The surface that the binder covers on the RsbT antagonist protein RsbS, from Pirellulaceae, consists of a short helix, the loops on either side of it and a neighbouring strand. The binder is a 72-residue miniprotein with three helices. Every structure and every effect on binding described here is predicted by computation, not measured.

The target sequence: MIHDSSEVPRVPMQLTSGCLVASIQIDLNDEVLFRFKRDLLEEIRQTQTRAVLLDVSGVDIMDRIEFEAICEIMRMSRLMGARAMLVGVKAEIACSLMDFDLDFSQMETALTLDQAFEKLQSNGASNGGRHESMQ

The starting binder: SDDDAIAAFFFAADTFSEQVDANPDAVTLIAPLLEKLVRRFARRLGGGPLSERVEARVERLKRKLERKRRQQ

Co-folded model of the target and the binder:
């Protein structure tokens, strides 16, 4: 009986420098998404995660339903107080966003994880007005 | 909404630019995608003229693609 729950693939998540990195490399069917959302929210709650990085660099094709799920996950993360960033979207996928009627006004993105970490440090660590203090 | 379409446009344009910077051979893929992006964006806005900001971004990206293509 216990083995049935272990057969559903999980989205790998790693905590790095206060950021939760989720590596999306598998199909996001309903069971995977349900488990991912639950695991993500629990991890944010337990670790006081400041940012969630959704790494899709391993994804070649993404349909509208998968984009909607990603947007929902990013919105949920922000409601929990974590910044959310979509990382590694390929050019073909980025172009297809014009065909989807999705809310992109608050979407943060980066080409690579390294770029994402750079964006988080410039915005999160130095925003306190220290940037323009004594010259 | 129009704000969503504008945000998606700039996201795609920045993605195209960064991918060509990382790999100049991507120009052959990205150039037709840029034409498709502009056409779809204009259609989503009702076919009216593009703002100066959007036009400047498109022109800047076209110049980058042409420069990378000549360097091949």
């Amino acid at each position: 009986m216990i083995h049935d729950s272990s057969e559903v693939p999980r989205v790998p998540m790693q905590l790095t420098s206060g950021c939760l990195v989720a590596s999306i490399q598998i199909d996001l069917n309903d069971e995977v998404l349900f488990r991912f959302k639950r695991d993500l929210l629990e991890e944010i709650r337990q670790t006081q995660t400041r940012a969630v990085l959704l790494d899709v660099s391993g994804v070649d094709i993404m349909d509208r339903i998968e984009f909607e799920a990603i947007c929902e996950i990013m919105r949920m993360s922000r409601l929990m107080g974590a910044r959310a960033m979509l990382v590694g979207v390929k050019a073909e996928i980025a172009c297809s966003l014009m065909d989807f009627d999705l809310d992109f006004s608050q979407m943060e993105t980066a080409l690579t994880l390294d770029q994402a970490f750079e964006k988080l440090q410039s915005n999160g660590a130095s925003n306190g007005g220290r940037h323009e203090s004594m010259q | 909404s129009d704000d969503d379409a504008i945000a998606a446009f700039f996201f795609a344009a920045d993605t195209f630019s960064e991918q060509v910077d990382a790999n100049p051979d991507a120009v052959t893929l990205i150039a037709p995608l840029l034409e498709k992006l502009v056409r779809r964006f204009a259609r989503r806005l009702g076919g009216g003229p593009l703002s100066e900001r959007v036009e400047a971004r498109v022109e800047r990206l076209k110049r980058k693609l042409e420069r990378k293509r000549r360097q091949q």

Each design makes changes to the reference, the best binder so far, and is compared with it. At first the reference is the starting binder.

What happens if the binder's Thr15 goes to Ser and Phe41 to Trp?

Prediction: The pair is expected to be severely damaging. In the reference, Thr15 in helix 1 rests on the target's Ala94, and Phe41 in helix 2 on its Met98. The new design cannot be placed reliably on the target. Losing a methyl group or adding a bulkier ring could each spoil the fit.

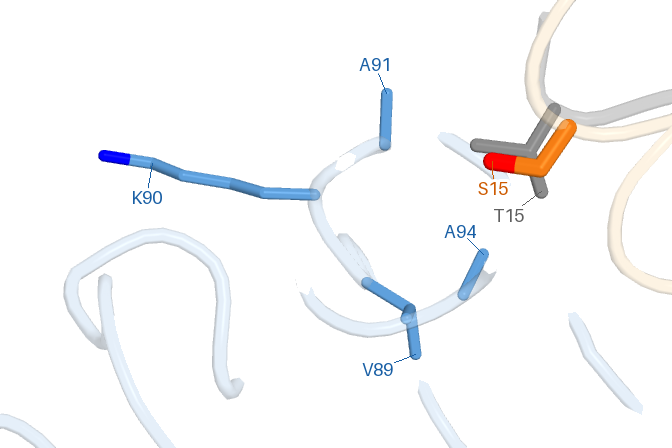
Thr15 to Ser near the target's Val89, Lys90, Ala91 and Ala94, with the old side chain gray, the new one orange and target residues blue. Throughout, dashed lines are the polar contacts of just the one model drawn; the text counts only contacts that most of the models share.

How does the binder fare with Ser1 to Tyr and Leu33 to Met?

Prediction: Heavy damage is predicted, again with no dependable model of the complex. Ser1 has no lasting contact in the reference, whereas Leu33 in helix 2 lies against the target's Ala91, Glu92 and Cys95. That makes the flexible methionine the likelier cause, though the changes are not separated.

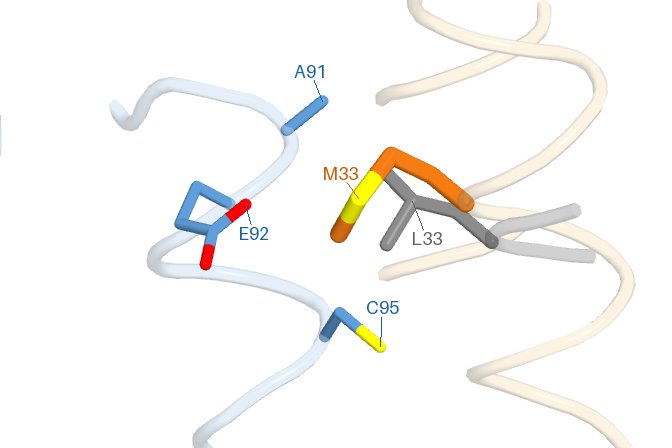
Leu33 to Met beside the target's Ala91, Glu92 and Cys95.

What follows from Asp4 to His and Thr15 to Ile, both in helix 1?

Prediction: This design is predicted to be advantageous and becomes the reference. Asp4 holds a negative charge near the target's Asp103. Histidine removes that charge, hydrogen-bonds to the target's Asp101 and lies against Leu102 and Asp103. Ile15 keeps the contact with the target's Ala94 and extends to Val89. Less repulsion and more nonpolar packing may both contribute.

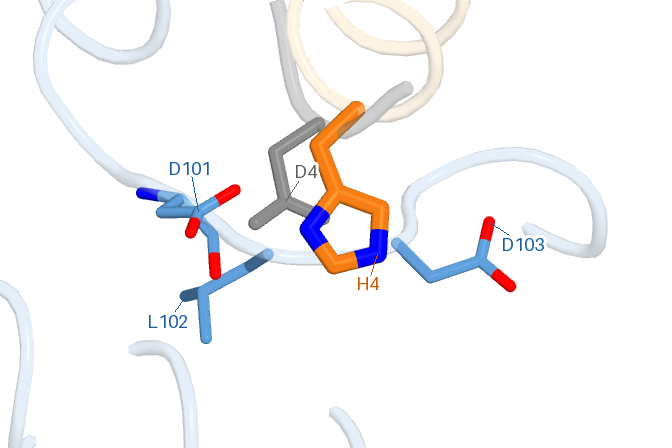
Asp4 to His by the target's Asp101, Leu102 and Asp103, with the old binder laid onto the new pose.

What do Phe9 to Tyr and Phe11 to Ile do to helix 1?

Prediction: They are predicted to be tolerated, and the reference stays. Either ring at position 9 only grazes the target's Met98. Ile11 gives up the target's Thr109 but retains Leu97, Phe104 and Met107, while the binder's Ala7 and Ala8 add contacts. This greasy patch apparently does not require an aromatic partner.

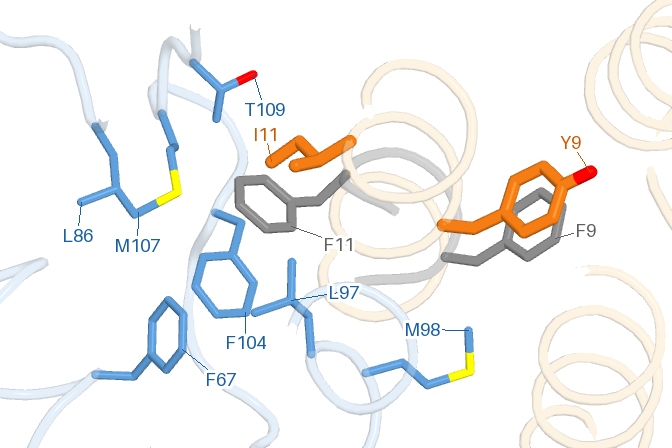
Phe11 to Ile and Phe9 to Tyr, with target residues including Leu97, Met98, Phe104 and Met107.

And if Ile15 goes to Val and Gln19 to Glu?

Prediction: The changes are predicted to be tolerated, with no gain to carry forward. The shorter Val15 trades the target's Val89 for Ala91 and still covers Ala94. Glu19 stays against the target's Leu111, with the backbone hydrogen bond moving from Val89 to Ala91. Similar contacts seem to replace those lost.

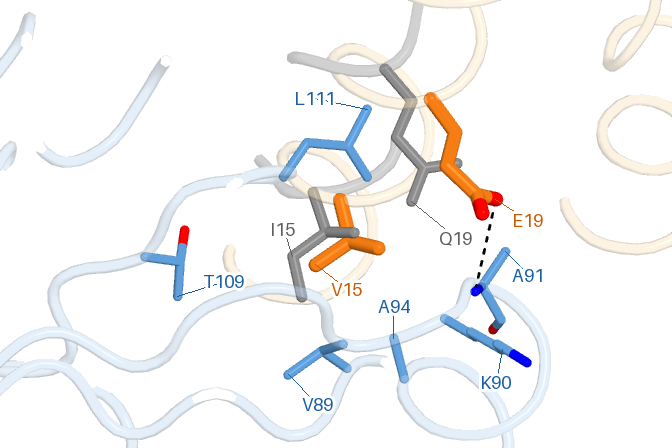
Ile15 to Val and Gln19 to Glu near the target's Val89, Ala91, Ala94 and Leu111.

What is the effect of Ala5 to Val and Arg53 to Lys?

Prediction: The computed effect is neutral, so neither is kept. Val5 in helix 1 packs against the target's Met98, which alanine only brushes. Position 53 in helix 3 makes no sustained contact either way. The binder's Arg44 loses its salt bridge to the target's Asp101, perhaps offsetting the added packing.

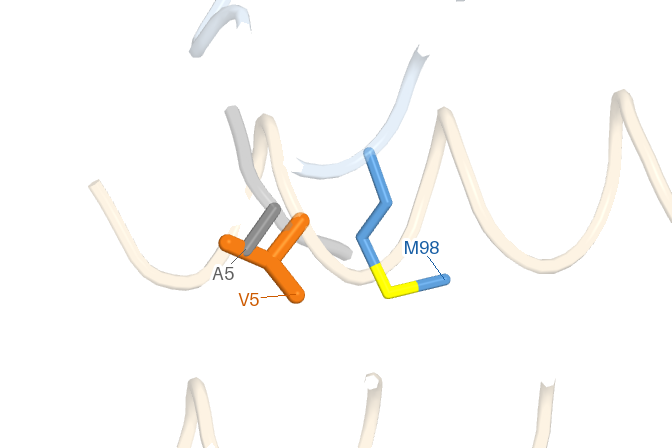
Ala5 to Val next to the target's Met98.

Where do Asp14 to Glu and Leu33 to Ala lead?

Prediction: They are predicted to be strongly damaging. Neither acid at position 14 engages the target steadily. Ala33 loses leucine's hold on the target's Ala91 and Glu92 and merely skims Cys95, while the binder's Phe11 loses the target's Phe104. Together with the methionine design, this suggests that leucine's size and shape matter here.

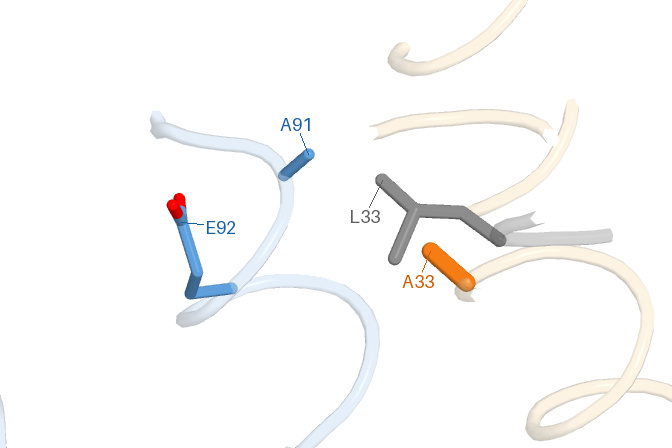
Leu33 to Ala beside the target's Ala91 and Glu92.

How does the design respond to Glu18 to Gly and Ile30 to Lys?

Prediction: The pair is predicted to be very damaging, despite new contacts from the binder's Phe9 and Gln19. Gly18 all but loses glutamate's contact with the target's Leu111, and glycine tends to weaken helices. Position 30 in helix 2 hardly reaches the target's Ala91 with either residue, so any harm from lysine may lie in the binder's own packing.

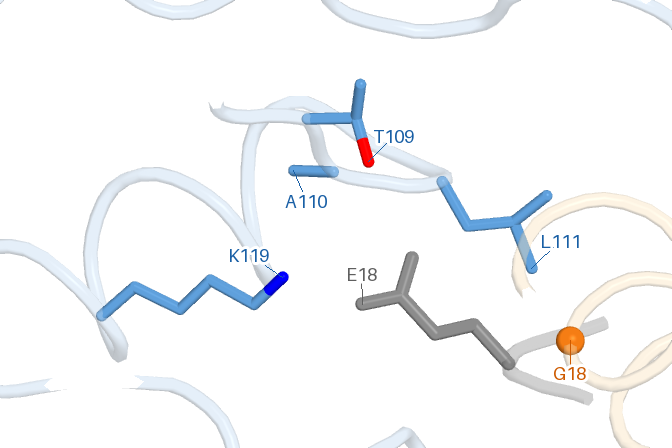
Glu18 to Gly facing the target's Thr109, Ala110, Leu111 and Lys119.

What comes of combining Phe9 to Tyr with Arg60 to Val?

Prediction: The combination is predicted to be damaging. Tyr9, like phenylalanine, only skirts the target's Met98, and position 60 in helix 3 has no regular contact before or after. The contacts do not explain the loss. Since Tyr9 appears earlier in a tolerated design, valine's poorer helix-forming tendency is one possibility.

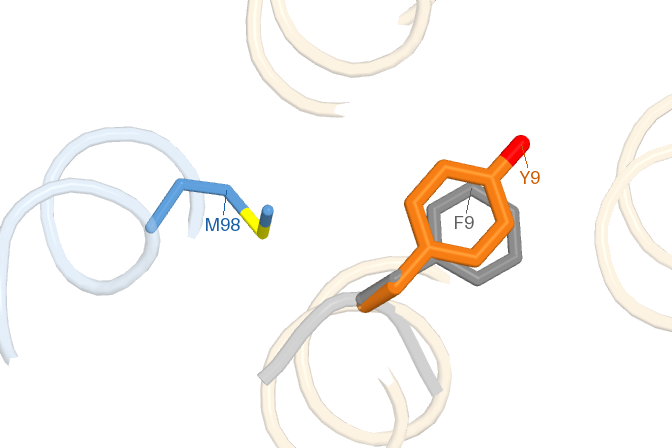
Phe9 to Tyr near the target's Met98.

What about Ile30 to Phe with Gln71 to Ala?

Prediction: This design is predicted to be highly damaging. Phe30 makes fuller contact with the target's Ala91 than isoleucine does, but the binder's Lys36 loses the target's Cys95. Position 71, at the end of helix 3, has no persistent contact in either form. The larger ring may displace helix 2.

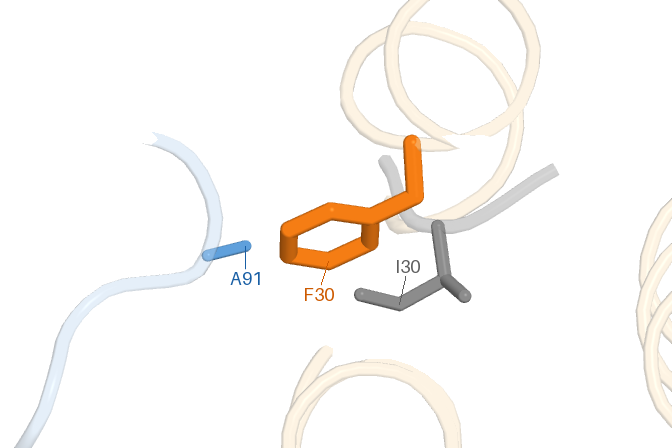
Ile30 to Phe beside the target's Ala91.

How do Phe16 to Tyr and Arg53 to Lys compare with the reference?

Prediction: In the modelled complex they are damaging. Tyr16 in helix 1 keeps phenylalanine's packing on the target's Ala91 and adds a hydrogen bond to its backbone. Lys53 again makes no lasting contact and has already appeared in a neutral design, so suspicion falls on tyrosine. Burying its hydroxyl may cost more than the bond returns.

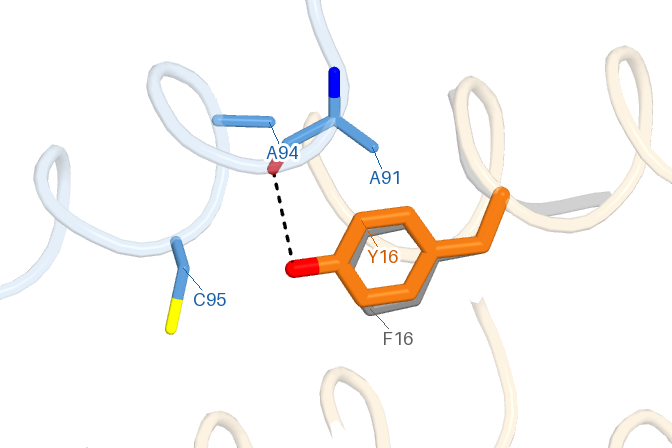
Phe16 to Tyr by the target's Ala91, Ala94 and Cys95.

What happens with Ala7 to Asp and Gln19 to His in helix 1?

Prediction: The pair is predicted to be advantageous, giving a new reference. Asp7 lies against the target's Phe104 and Ser105, which alanine scarcely reaches, although it brings a like charge near Asp103. His19 preserves glutamine's hydrogen bond to the target's Val89 backbone and its contact with Leu111, and adds Ala91. The binder's Leu29 also meets the target's Glu92. The extra packing plausibly outweighs the repulsion.

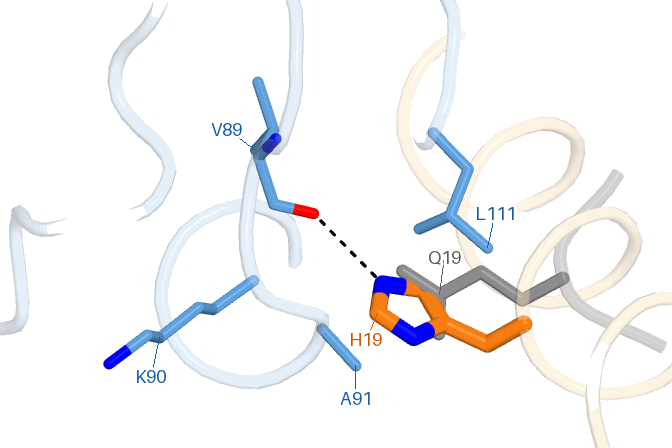
Gln19 to His among the target's Val89, Lys90, Ala91 and Leu111.

What results from Phe11 to Leu and Leu29 to Arg?

Prediction: These changes are predicted to be advantageous, and the reference takes on both. Leu11 lets go of the target's Ala94 and Thr109 but holds Leu97, Phe104 and Met107, and the binder's Ala8 gains contact with Leu97. In helix 2, Arg29 turns leucine's simple contact with the target's Glu92 into a salt bridge. Either the charge pairing or a better fit of helix 1 could account for the gain.

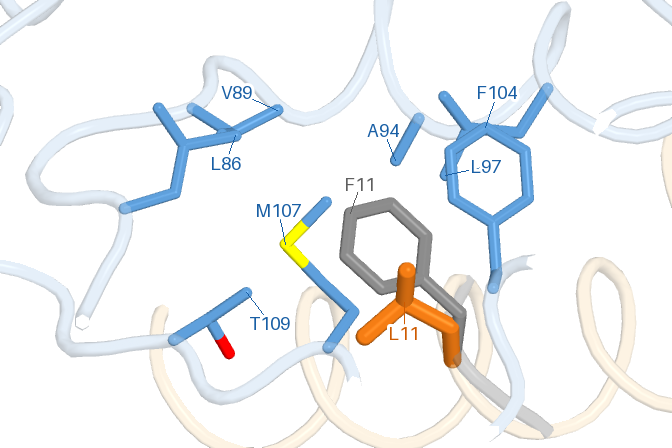
Phe11 to Leu, with target residues including Ala94, Leu97, Phe104, Met107 and Thr109.

How does the binder do with His4 to Lys and Leu11 to Ser?

Prediction: The design is predicted to be damaging. Lys4 replaces histidine's hydrogen bond to the target's Asp101 with a salt bridge but leaves Leu102 and Asp103. Small, polar Ser11 hardly covers the target's Leu97, Phe104 and Met107. New hydrogen bonds elsewhere apparently fail to make up for the lost packing.

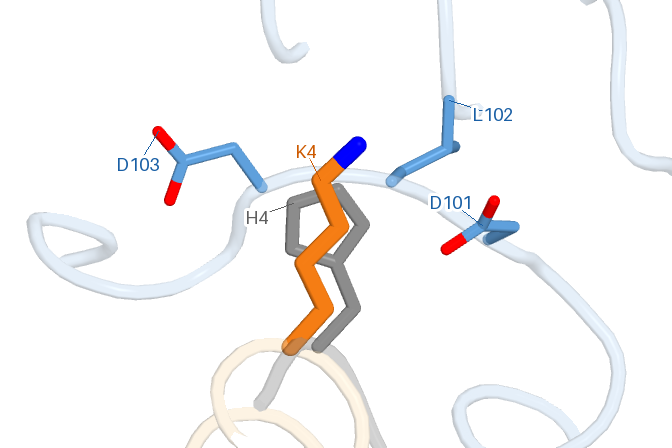
His4 to Lys by the target's Asp101, Leu102 and Asp103.

What do Asp3 to Gln and Glu18 to Leu bring?

Prediction: They are predicted to be tolerated, leaving the reference in place. Position 3 has no steady partner with either side chain. Glu18 now forms a salt bridge with the target's Lys119, and leucine exchanges it for packing against Ala110, seemingly an even trade.

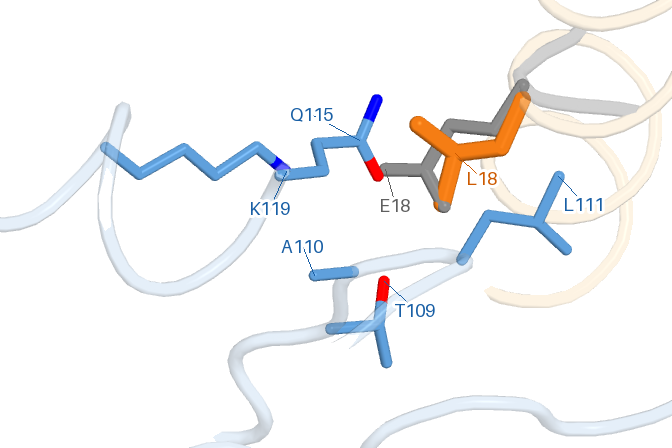
Glu18 to Leu near the target's Ala110, Leu111 and Lys119.

And when Phe16 to Leu accompanies Glu18 to Leu?

Prediction: This pair too is predicted to be tolerated and is not carried forward. Leu16 keeps the target's Ala91 but loses Cys95. Leu18 again gives up the bridge to the target's Lys119, this time lying against Ala110 and Leu111. A smaller nonpolar residue appears sufficient at position 16.

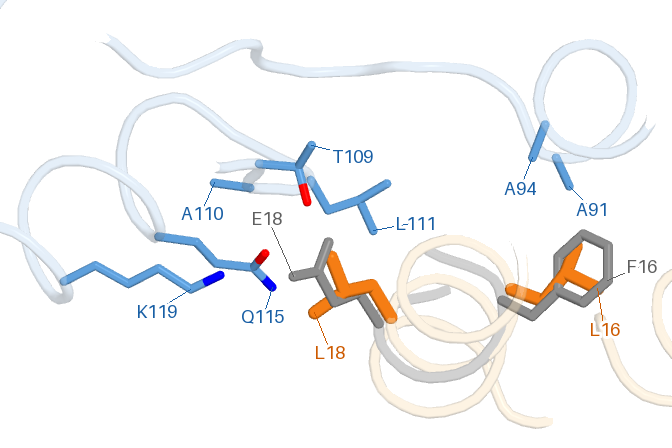
Glu18 to Leu and Phe16 to Leu, with target residues including Ala91, Ala110, Leu111 and Lys119.

The best design overall carries Asp4 to His, Ala7 to Asp, Phe11 to Leu, Thr15 to Ile, Gln19 to His and Leu29 to Arg. Its modelled interface is confident, and its predicted advantage over the starting binder is large.

Its sequence: SDDHAIDAFFLAADIFSEHVDANPDAVTRIAPLLEKLVRRFARRLGGGPLSERVEARVERLKRKLERKRRQQ

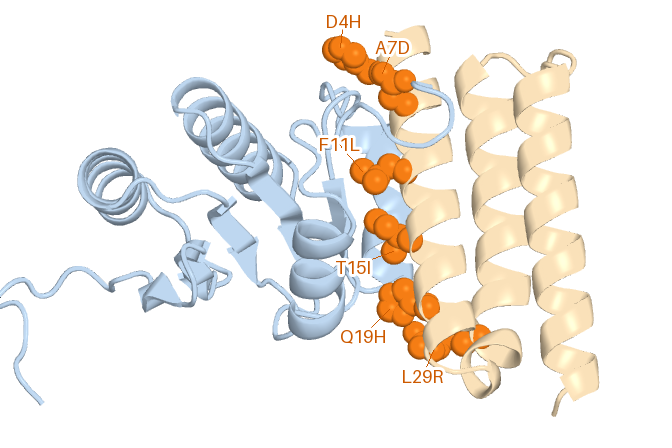
The whole final complex, with the target pale blue, the binder pale orange and side chains that differ from the start as orange spheres.

For this target, the predictions favor a nonpolar centre with polar partners at its edges, though paired changes leave individual contributions uncertain. On binder helix 1, position 11 suits leucine or another sizeable hydrophobe against the target's Leu97, Phe104 and Met107. Position 15 suits isoleucine or valine over Ala94, and position 16 phenylalanine or leucine against Ala91. On helix 2, the favored design keeps Ile30, Leu33 against the target's Ala91, Glu92 and Cys95, and Leu37 and Phe41 on its Met98.

At the edges, the predictions favor binder His4 by the target's Asp101, His19 by its Val89 backbone, and Arg29 and Arg40 opposite its Glu92 and Asp99. Binder position 18 accepts glutamate or leucine. They argue against serine at binder positions 11 or 15, tyrosine at 16, glycine at 18, tryptophan at 41, and replacing Ile30 or Leu33, even when such a change adds a contact.